# Side-chain edits in an antibody Fv directed at Spt4

The target was transcription elongation factor Spt4: MAAKKPSACGECHLVLADGVDQCPRHPSSRVSSDWNGYVIIMQPNRSEIAKRLQVELPGKYALKVNIN

The starting binder was an antibody Fv: VH: QVQLVQSGAEVKKPGSSVKVSCKASGGSISDYAIGWVRQAPGQGLEWVGSVIAMFGITNYARKFQGRVTITADKSSNIAYMELTSLRFEDTAVYYCARAGSIATDYDGNVVFIGIDVWGQGTTVTVSS VL: QSALTQPPSASGSPGQSVTISCTGTYNDIGRYDFVSWYQQHAGKVPKLMIFEVSKRPSGVPDRFSGSKSGNTASLTVSGLQAEDEADYYCSSYDNSLKAEVFGGGTKLTVL

In silico complex, binder last:
């Protein structure tokens, strides 16, 4: 049962797979399960949102990540 | 716990304009996408358009392009929808709504894929 | 006019299962996994029941499930209860219109 919200990277906002607690792109960055909203980016090179988030790979990205 | 509270009912004449407000509390409109959906009396739901305040991105359904302007004021935490050149068929309840989930299509356009918070609705009646 | 076709009504007895269909085209339901379902009780605002075809938001009972096959999405309500009586709307993204579209709605009656 997926009762637990996955974590997101505090730096690039990537929503991580279940059970993953380290961002593969930013291994030293903090991750948090306290995040709001998300965007699914299919074509980063065509997406204004991807440009604004400074991401180059398809994926699921949180809109806001709260790091404590 | 985000709540969306909309401005009150409006009665308008054909050819005029209406501007509906949507104030968010319990969270910032910059954290989410805000969309607008209408429902004519006895009818189903119809998409109007959206704004993503964080990025300044708007998207309007083709039917409304040229007549609708959707904006967000991050400092007041209020989103607005203005519909011009009103017609009798624009009579409807207009909802503002928050999407917790959005996506892009294969051309990079913004898509709302889940509307999880709805305002109480604003009734707009167009009559002479 | 709705771009997505739903039956105008559906019914079932308490404890039974009912499936509501939502048929679109290759340019909407068939193209993306962006199907959502909304419940609307009379006089109330809509409530999100299913998103991304089959995902349930927190607080939605697991007796509500969603699926799709080809250009048709389905909402299944199992273990019907009186409180499930409402209008149900599907939605998807239409690639040719570049906009979200809704089905015409299905009135579910619990007998």
């Amino acid at each position: 049962m997926a009762a637990k919200k996955p974590s997101a990277c505090g730096e690039c906002h990537l929503v991580l797979a279940d059970g993953v607690d380290q961002c593969p792109r930013h291994p030293s960055s903090r991750v948090s399960s306290d995040w709001n909203g998300y965007v699914i980016i299919m074509q980063p090179n065509r997406s204004e949102i991807a440009k604004r988030l400074q991401v180059e790979l398809p994926g699921k990205y949180a809109l806001k990540v709260n790091i404590n | 716990q985000v709540q969306l509270v909309q401005s009150g009912a409006e009665v308008k004449k054909p050819g005029s304009s209406v501007k509906v407000s949507c104030k968010a509390s319990g969270g910032s409109i910059s954290d989410y996408a805000i969309g607008w959906v209408r429902q004519a009396p006895g009818q189903g739901l119809e998409w109007v358009g959206s704004v993503i305040a964080m990025f300044g991105i708007t998207n309007y359904a083709r039917k409304f392009q040229g007549r609708v302007t959707i904006t967000a004021d991050k400092s007041s935490n209020i989103a607005y929808m203005e519909l011009t050149s009103l017609r009798f068929e624009d009579t409807a309840v207009y909802y503002c709504a928050r999407a917790g989930s959005i996506a892009t299509d294969y051309d990079g356009n913004v898509v709302f894929i889940g509307i999880d918070v709805w305002g109480q609705g604003t009734t707009v009646t167009v009559s002479s | 006019q709705s771009a997505l076709t739903q039956p105008p009504s559906a019914s079932g007895s308490p404890g039974q299962s009912v499936t509501i269909s939502c048929t679109g085209t290759y340019n909407d339901i068939g193209r993306y996994d962006f199907v959502s379902w909304y419940q609307q009780h009379a006089g109330k605002v809509p409530k999100l029941m299913i998103f991304e075809v089959s995902k349930r938001p927190s607080g939605v009972p697991d007796r509500f499930s969603g699926s799709k096959s080809g250009n048709t999405a389905s909402l299944t309500v199992s273990g019907l209860q009186a409180e499930d009586e409402a209008d149900y709307y599907c939605s998807s993204y239409d690639n040719s219109l570049k906009a979200e579209v809704f089905g015409g709605g299905t009135k579910l009656t619990v007998l």

The site comprised strand residues Tyr38 to Ile41, Lys60, Leu63 and Lys64, helical residues Arg46, Glu48, Ile49 and Arg52, and loop residues Asn36, Gly37, Met42, Gln43 and Ser47. Binder residues are marked HC (heavy chain) or LC (light chain) and numbered sequentially along each chain; unmarked residues belong to Spt4.

All structures and binding outcomes were computed, not measured. Each step edited the best design so far, termed the parent sequence. The starting Fv could not be placed reliably on the target.

## 1. HC Y32M + I113P

The predicted effect of HC Y32M + I113P was to leave binding about as it was. The edits replaced a CDR-H1 aromatic ring with a flexible side chain and put a constraining proline in CDR-H3. The binding orientation remained uncertain, and neither edit was kept.

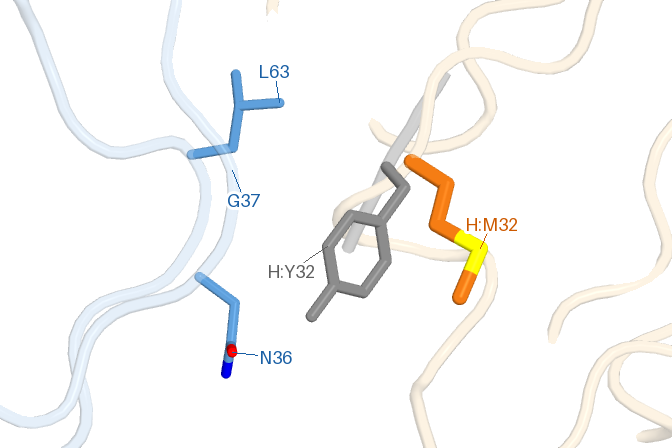
HC Y32M near target Asn36, Gly37 and Leu63, with the old side chain gray, the new one orange and target residues blue. Only one of the repeated predictions is pictured each time, with dashes for its possible hydrogen bonds; the discussion ignores those that don't recur across predictions.

## 2. HC G56T + D107N

The HC G56T + D107N variant was computed to be essentially neutral. It gained a branched side chain in CDR-H2 and lost a negative charge in CDR-H3. The complex was still too poorly defined to assign contacts, and the parent sequence stood.

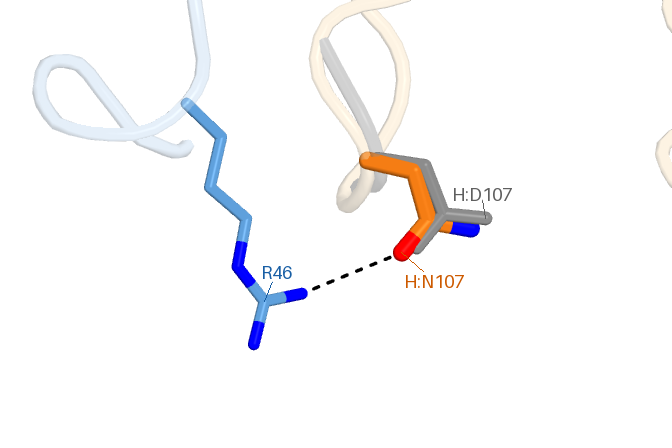
HC D107N near target Arg46.

## 3. HC G56S + T104I

Modelling suggested that HC G56S + T104I hindered recognition of Spt4. A hydroxyl was added in CDR-H2, and one in CDR-H3 gave way to hydrocarbon. With no dependable complex before or after, contacts could not explain the decline. Both edits were dropped.

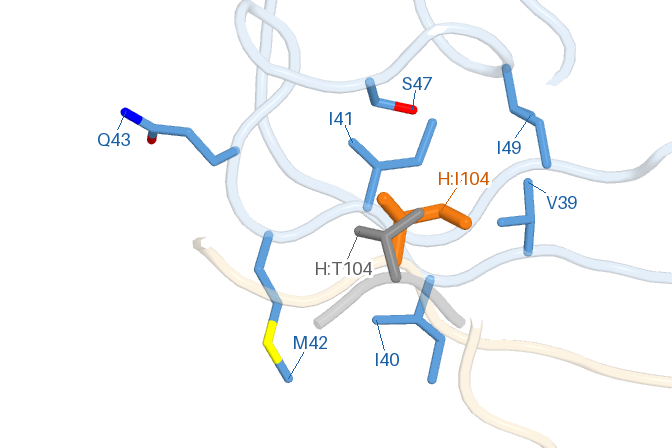
HC T104I beside target Val39 to Gln43, Ser47 and Ile49.

## 4. HC Y32F + G100E

The HC Y32F + G100E variant was predicted to bind far more tightly than the parent sequence, and replaced it. A well-defined complex now emerged, with CDR-H3 paired against the target strand through backbone hydrogen bonds to Tyr38 and Ile40.

HC Glu100 rested against Gly37, whereas HC Phe32 made no consistent target contact. Replacing a flexible glycine may have steadied CDR-H3 for pairing, but the two edits' contributions were not separated.

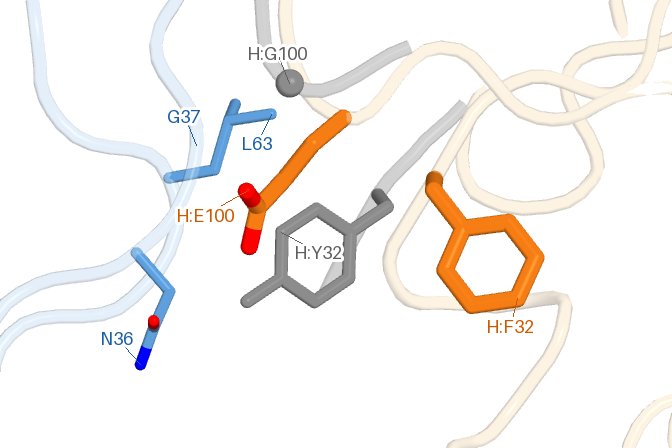
HC G100E and Y32F near target Asn36, Gly37 and Leu63.

## 5. HC F55D

The HC F55D mutant was expected to bind much more weakly than the parent sequence. In CDR-H2, HC Phe55 had packed against Ile49, Arg52 and Leu53, with a backbone hydrogen bond to Arg52. With aspartate, the Fv could no longer be placed reliably, and the edit was rejected. Despite the nearby arginine, this largely nonpolar patch apparently needed a ring more than a complementary charge.

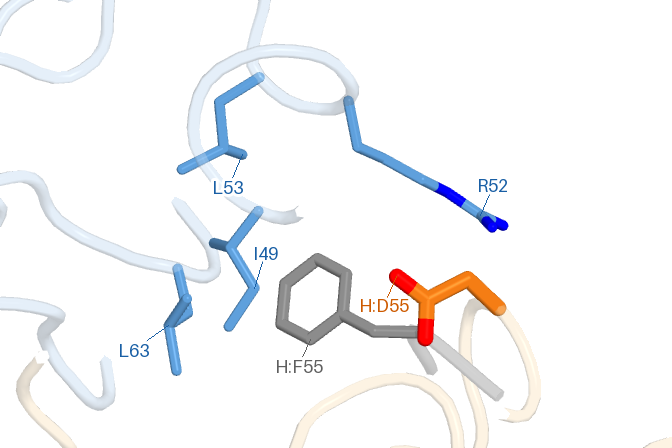
HC F55D beside target Ile49, Arg52, Leu53 and Leu63.

## 6. HC T104W

HC T104W greatly loosened the predicted hold on the target and was discarded. HC Thr104 had paired backbone to backbone with Ile40 and hydrogen-bonded to the Met42 backbone. The tryptophan variant had no well-defined complex, perhaps because a large, rigid ring could not be accommodated so close to the paired strands.

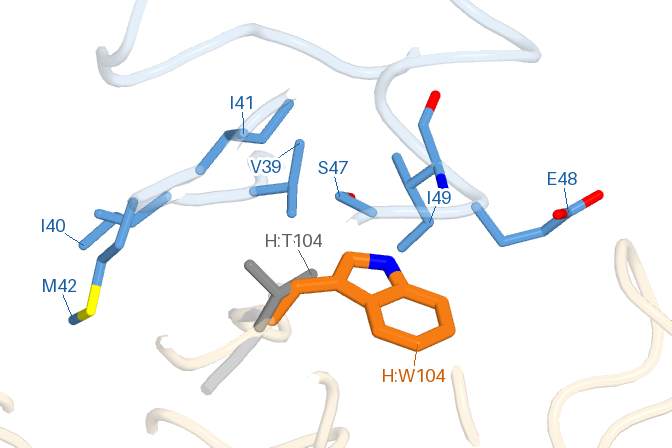
HC T104W beside target Val39 to Met42 and Ser47 to Ile49.

## 7. HC E100G + S101D

The computed effect of HC E100G + S101D was to weaken binding, so the parent sequence was retained. Packing on Gly37 dwindled to a glancing contact between HC Gly100 and Gly37 and Tyr38. HC Asp101, like the serine, packed on Tyr38 and hydrogen-bonded to its backbone.

New contacts from HC Ile57 to Glu48 and HC Val110 to Ile49 evidently did not compensate. The restored glycine was a plausible cause, although the aspartate could not be excluded.

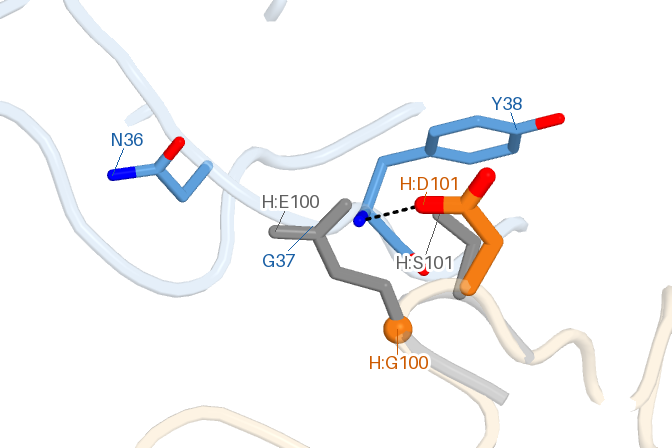
HC E100G and S101D near target Asn36, Gly37 and Tyr38.

## 8. HC S101Y + D107I

The HC S101Y + D107I variant was predicted to be strongly detrimental and was not kept. HC Ser101 had sat against Tyr38, and HC Asp107 had formed a salt bridge with Arg46. After editing, the binding orientation became uncertain. Crowding by the new ring, loss of the charge pair, or both could have been responsible.

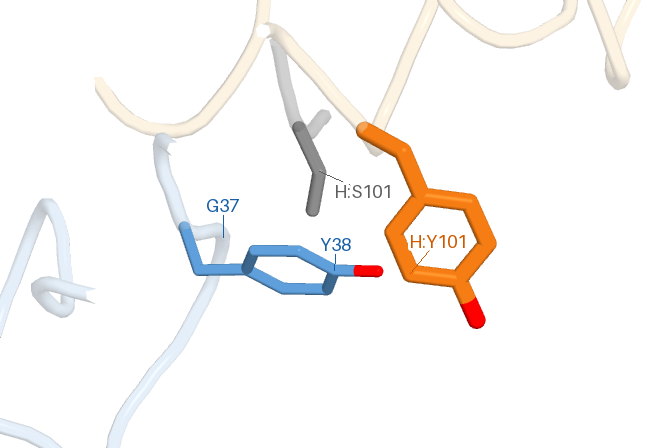
HC S101Y near target Gly37 and Tyr38.

## 9. HC F55W

The model indicated that HC F55W impaired recognition, and phenylalanine was retained. Tryptophan preserved the contacts with Ile49, Arg52 and Leu53, including the backbone hydrogen bond, and also reached Leu63. The contacts therefore did not explain the loss. Taken with step 5, the result suggested that the patch suited a nonpolar ring of moderate size.

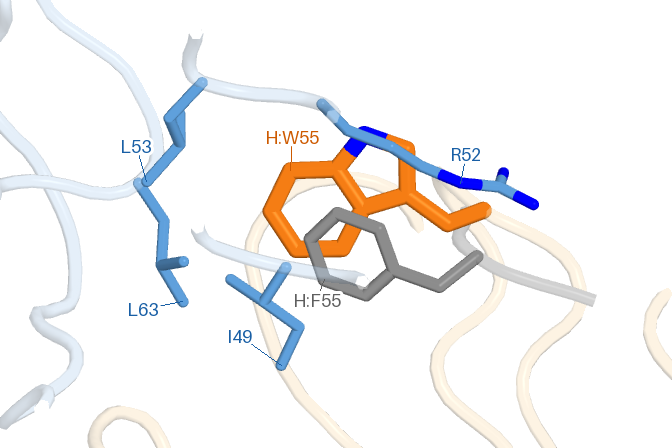
HC F55W beside target Ile49, Arg52, Leu53 and Leu63.

## 10. LC Y32R + F51Y

The LC Y32R + F51Y variant bound less tightly than the parent sequence in the prediction and was set aside. LC Tyr32 in CDR-L1 had packed on Met42, and framework LC Phe51 had grazed Tyr38. Neither replacement held a contact; arginine was probably a poorer partner for methionine than an aromatic ring.

The heavy chain's contacts also changed. HC Ser101 and HC Thr104 lost hydrogen bonds to the Tyr38 and Met42 backbones, respectively, and HC Tyr106 left Gln43. Meanwhile, HC Asp31 met Asn36, HC Ile57 met Glu48, and HC Glu100 formed a backbone hydrogen bond with Tyr38.

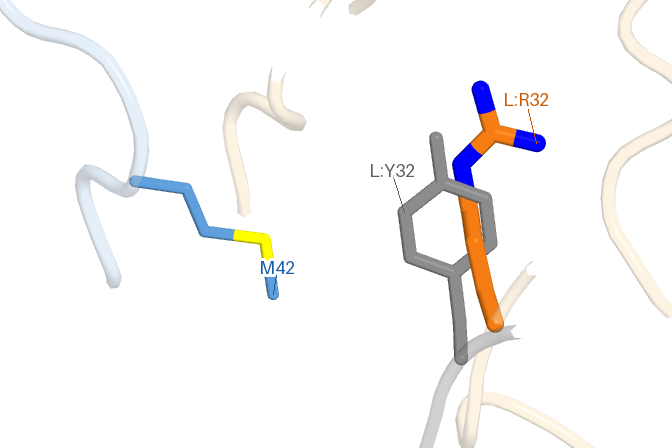
LC Y32R near target Met42.

## 11. HC S101N + I102L

The HC S101N + I102L mutant was expected to bind more strongly and became the parent sequence. HC Asn101 kept serine's packing and hydrogen bond at Tyr38. HC Leu102 kept the backbone pairing with Tyr38 and Ile40 and the packing on Val39, while HC Ile113 lost contact with Tyr38.

No new interaction accounted for the gain. A subtly better fit was possible, but could not be credited to either edit alone.

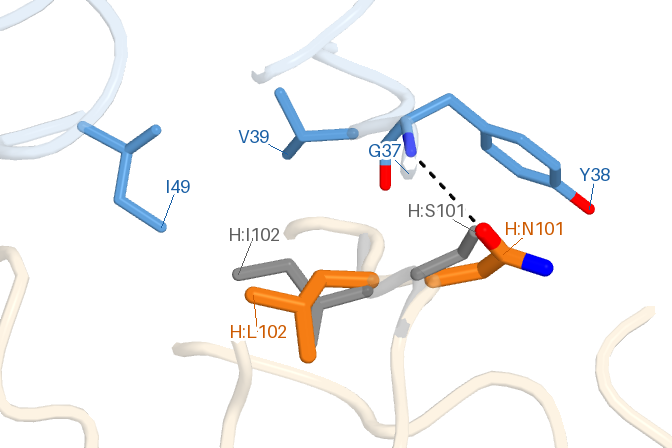
HC I102L and S101N near target Gly37, Tyr38, Val39 and Ile49.

## 12. HC E100G + N101D

HC E100G + N101D sharply reduced predicted binding and was rejected. The edited residues had contacted Gly37 and Tyr38, but the variant gave no reliable complex. The same glycine and aspartate pair had cost less in step 7, when HC Ile102 was present and the comparison was with a lower-ranked parent sequence. Both results argued against the pair without isolating either member.

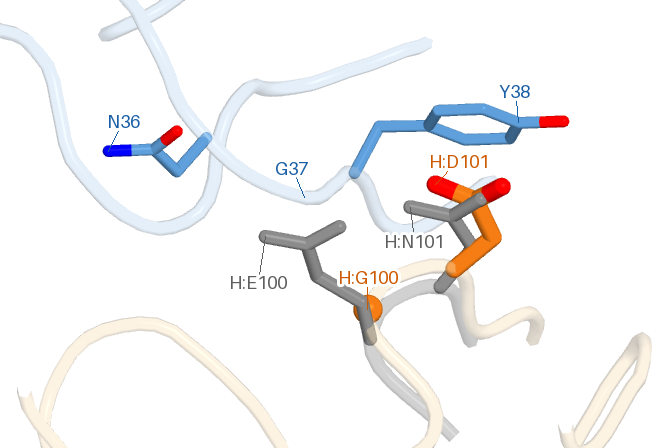
HC E100G and N101D near target Asn36, Gly37 and Tyr38.

## 13. HC T104V + I113Y

The predicted effect of HC T104V + I113Y was a large loss of binding, and neither edit was carried forward. HC Val104 lacked threonine's hydroxyl, yet formed backbone hydrogen bonds with Ile40 and Met42 and packed on Ile41 and Ile49. HC Ile113 in CDR-H3 had packed on Ile40, whereas tyrosine only brushed Tyr38 and Ile40.

HC Asn101 gained a hydrogen bond to Tyr38, and HC Tyr106 lost Gln43. The missing hydroxyl or poorer packing by HC Tyr113 may have outweighed the added contacts.

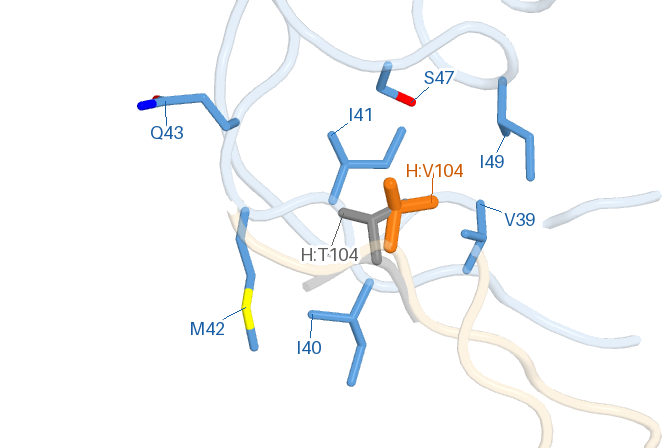
HC T104V beside target Val39 to Gln43, Ser47 and Ile49.

## 14. HC T104E

The HC T104E variant was computed to be beneficial and became the parent sequence. Glutamate preserved the backbone pairing with Ile40 and exchanged the Met42 hydrogen bond for a hydrogen bond and packing with Ser47. LC Phe34 lost its contact with Met42.

A flexible polar side chain appeared to suit this position by reaching Ser47. Consistent with this, variants carrying isoleucine, tryptophan or valine had all declined, although only tryptophan was tried alone.

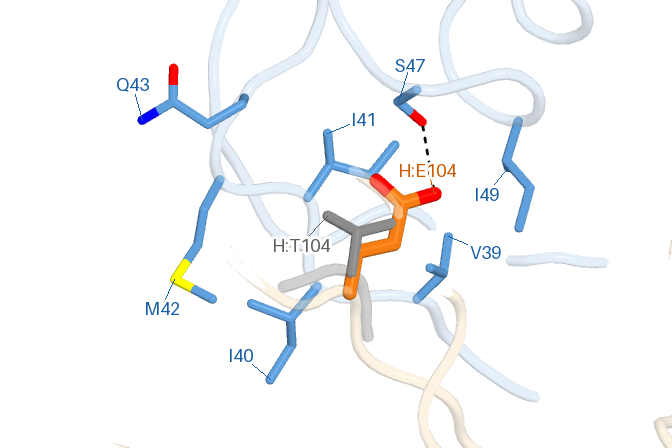
HC T104E beside target Val39 to Gln43, Ser47 and Ile49.

## 15. HC D31I + L102Q

Modelling suggested that HC D31I + L102Q weakened recognition, and the parent sequence was kept. In CDR-H1, the salt bridge from HC Asp31 to Lys64 gave way to isoleucine packing on Asn36 and Lys64. HC Gln102 maintained the backbone pairing but no longer packed on Val39. Either the lost charge pair or the lost nonpolar contact could have explained the result.

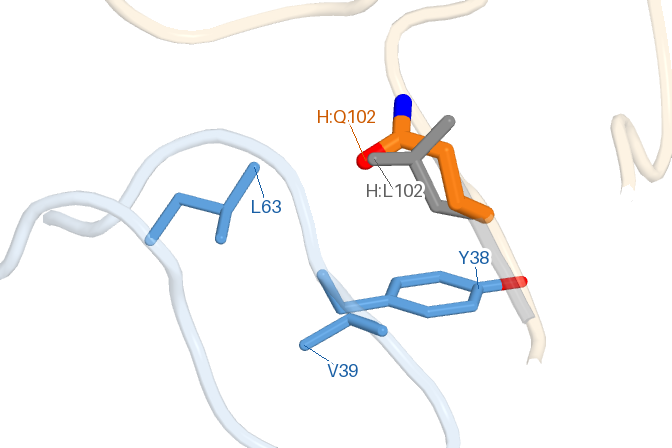
HC L102Q near target Tyr38, Val39 and Leu63.

## Best design and target preferences

The best design came from step 14 and carried HC Y32F + G100E + S101N + I102L + T104E. It was predicted to bind far better than the starting Fv, through a confidently modelled interface.

Its sequence was: VH: QVQLVQSGAEVKKPGSSVKVSCKASGGSISDFAIGWVRQAPGQGLEWVGSVIAMFGITNYARKFQGRVTITADKSSNIAYMELTSLRFEDTAVYYCARAENLAEDYDGNVVFIGIDVWGQGTTVTVSS VL: QSALTQPPSASGSPGQSVTISCTGTYNDIGRYDFVSWYQQHAGKVPKLMIFEVSKRPSGVPDRFSGSKSGNTASLTVSGLQAEDEADYYCSSYDNSLKAEVFGGGTKLTVL

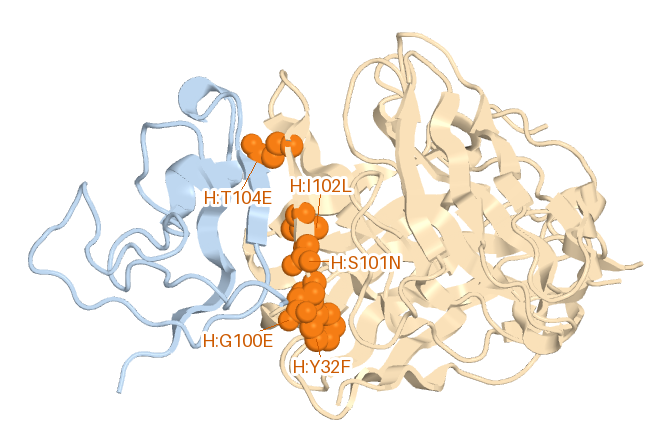
The whole final complex, with Spt4 pale blue, the Fv pale orange and side chains that differ from the start shown as orange spheres.

The predictions favored a CDR-H3 paired with the backbone of Tyr38 and Ile40. Along it, they favored HC Glu100 against Gly37, a compact neutral polar residue such as HC Asn101 at Tyr38, an aliphatic HC Leu102 on Val39, and HC Glu104 reaching Ser47. In CDR-H2, HC Phe55 was preferred on Ile49, Arg52 and Leu63. Of these preferences, only those at HC positions 55 and 104 rested on single edits.

Around this core, the favored design retained salt bridges from HC Asp31 to Lys64 and HC Asp107 to Arg46. LC Tyr32 and HC Tyr106 covered Met42, HC Ile57 lay on Glu48 and Ile49, and HC Ile113 and LC Glu52 met Tyr38. LC Lys55 sat near the like-charged Lys60, a possible liability that went untested.

The predictions disfavored aspartate or tryptophan at HC position 55 and tryptophan at HC position 104. With less certain attribution, they also disfavored the HC Gly100 and Asp101 pair, tyrosine at HC position 101 or 113, aliphatic residues at HC position 104, polar replacements for HC Leu102 or LC Tyr32, and nonpolar replacements for either salt-bridging aspartate.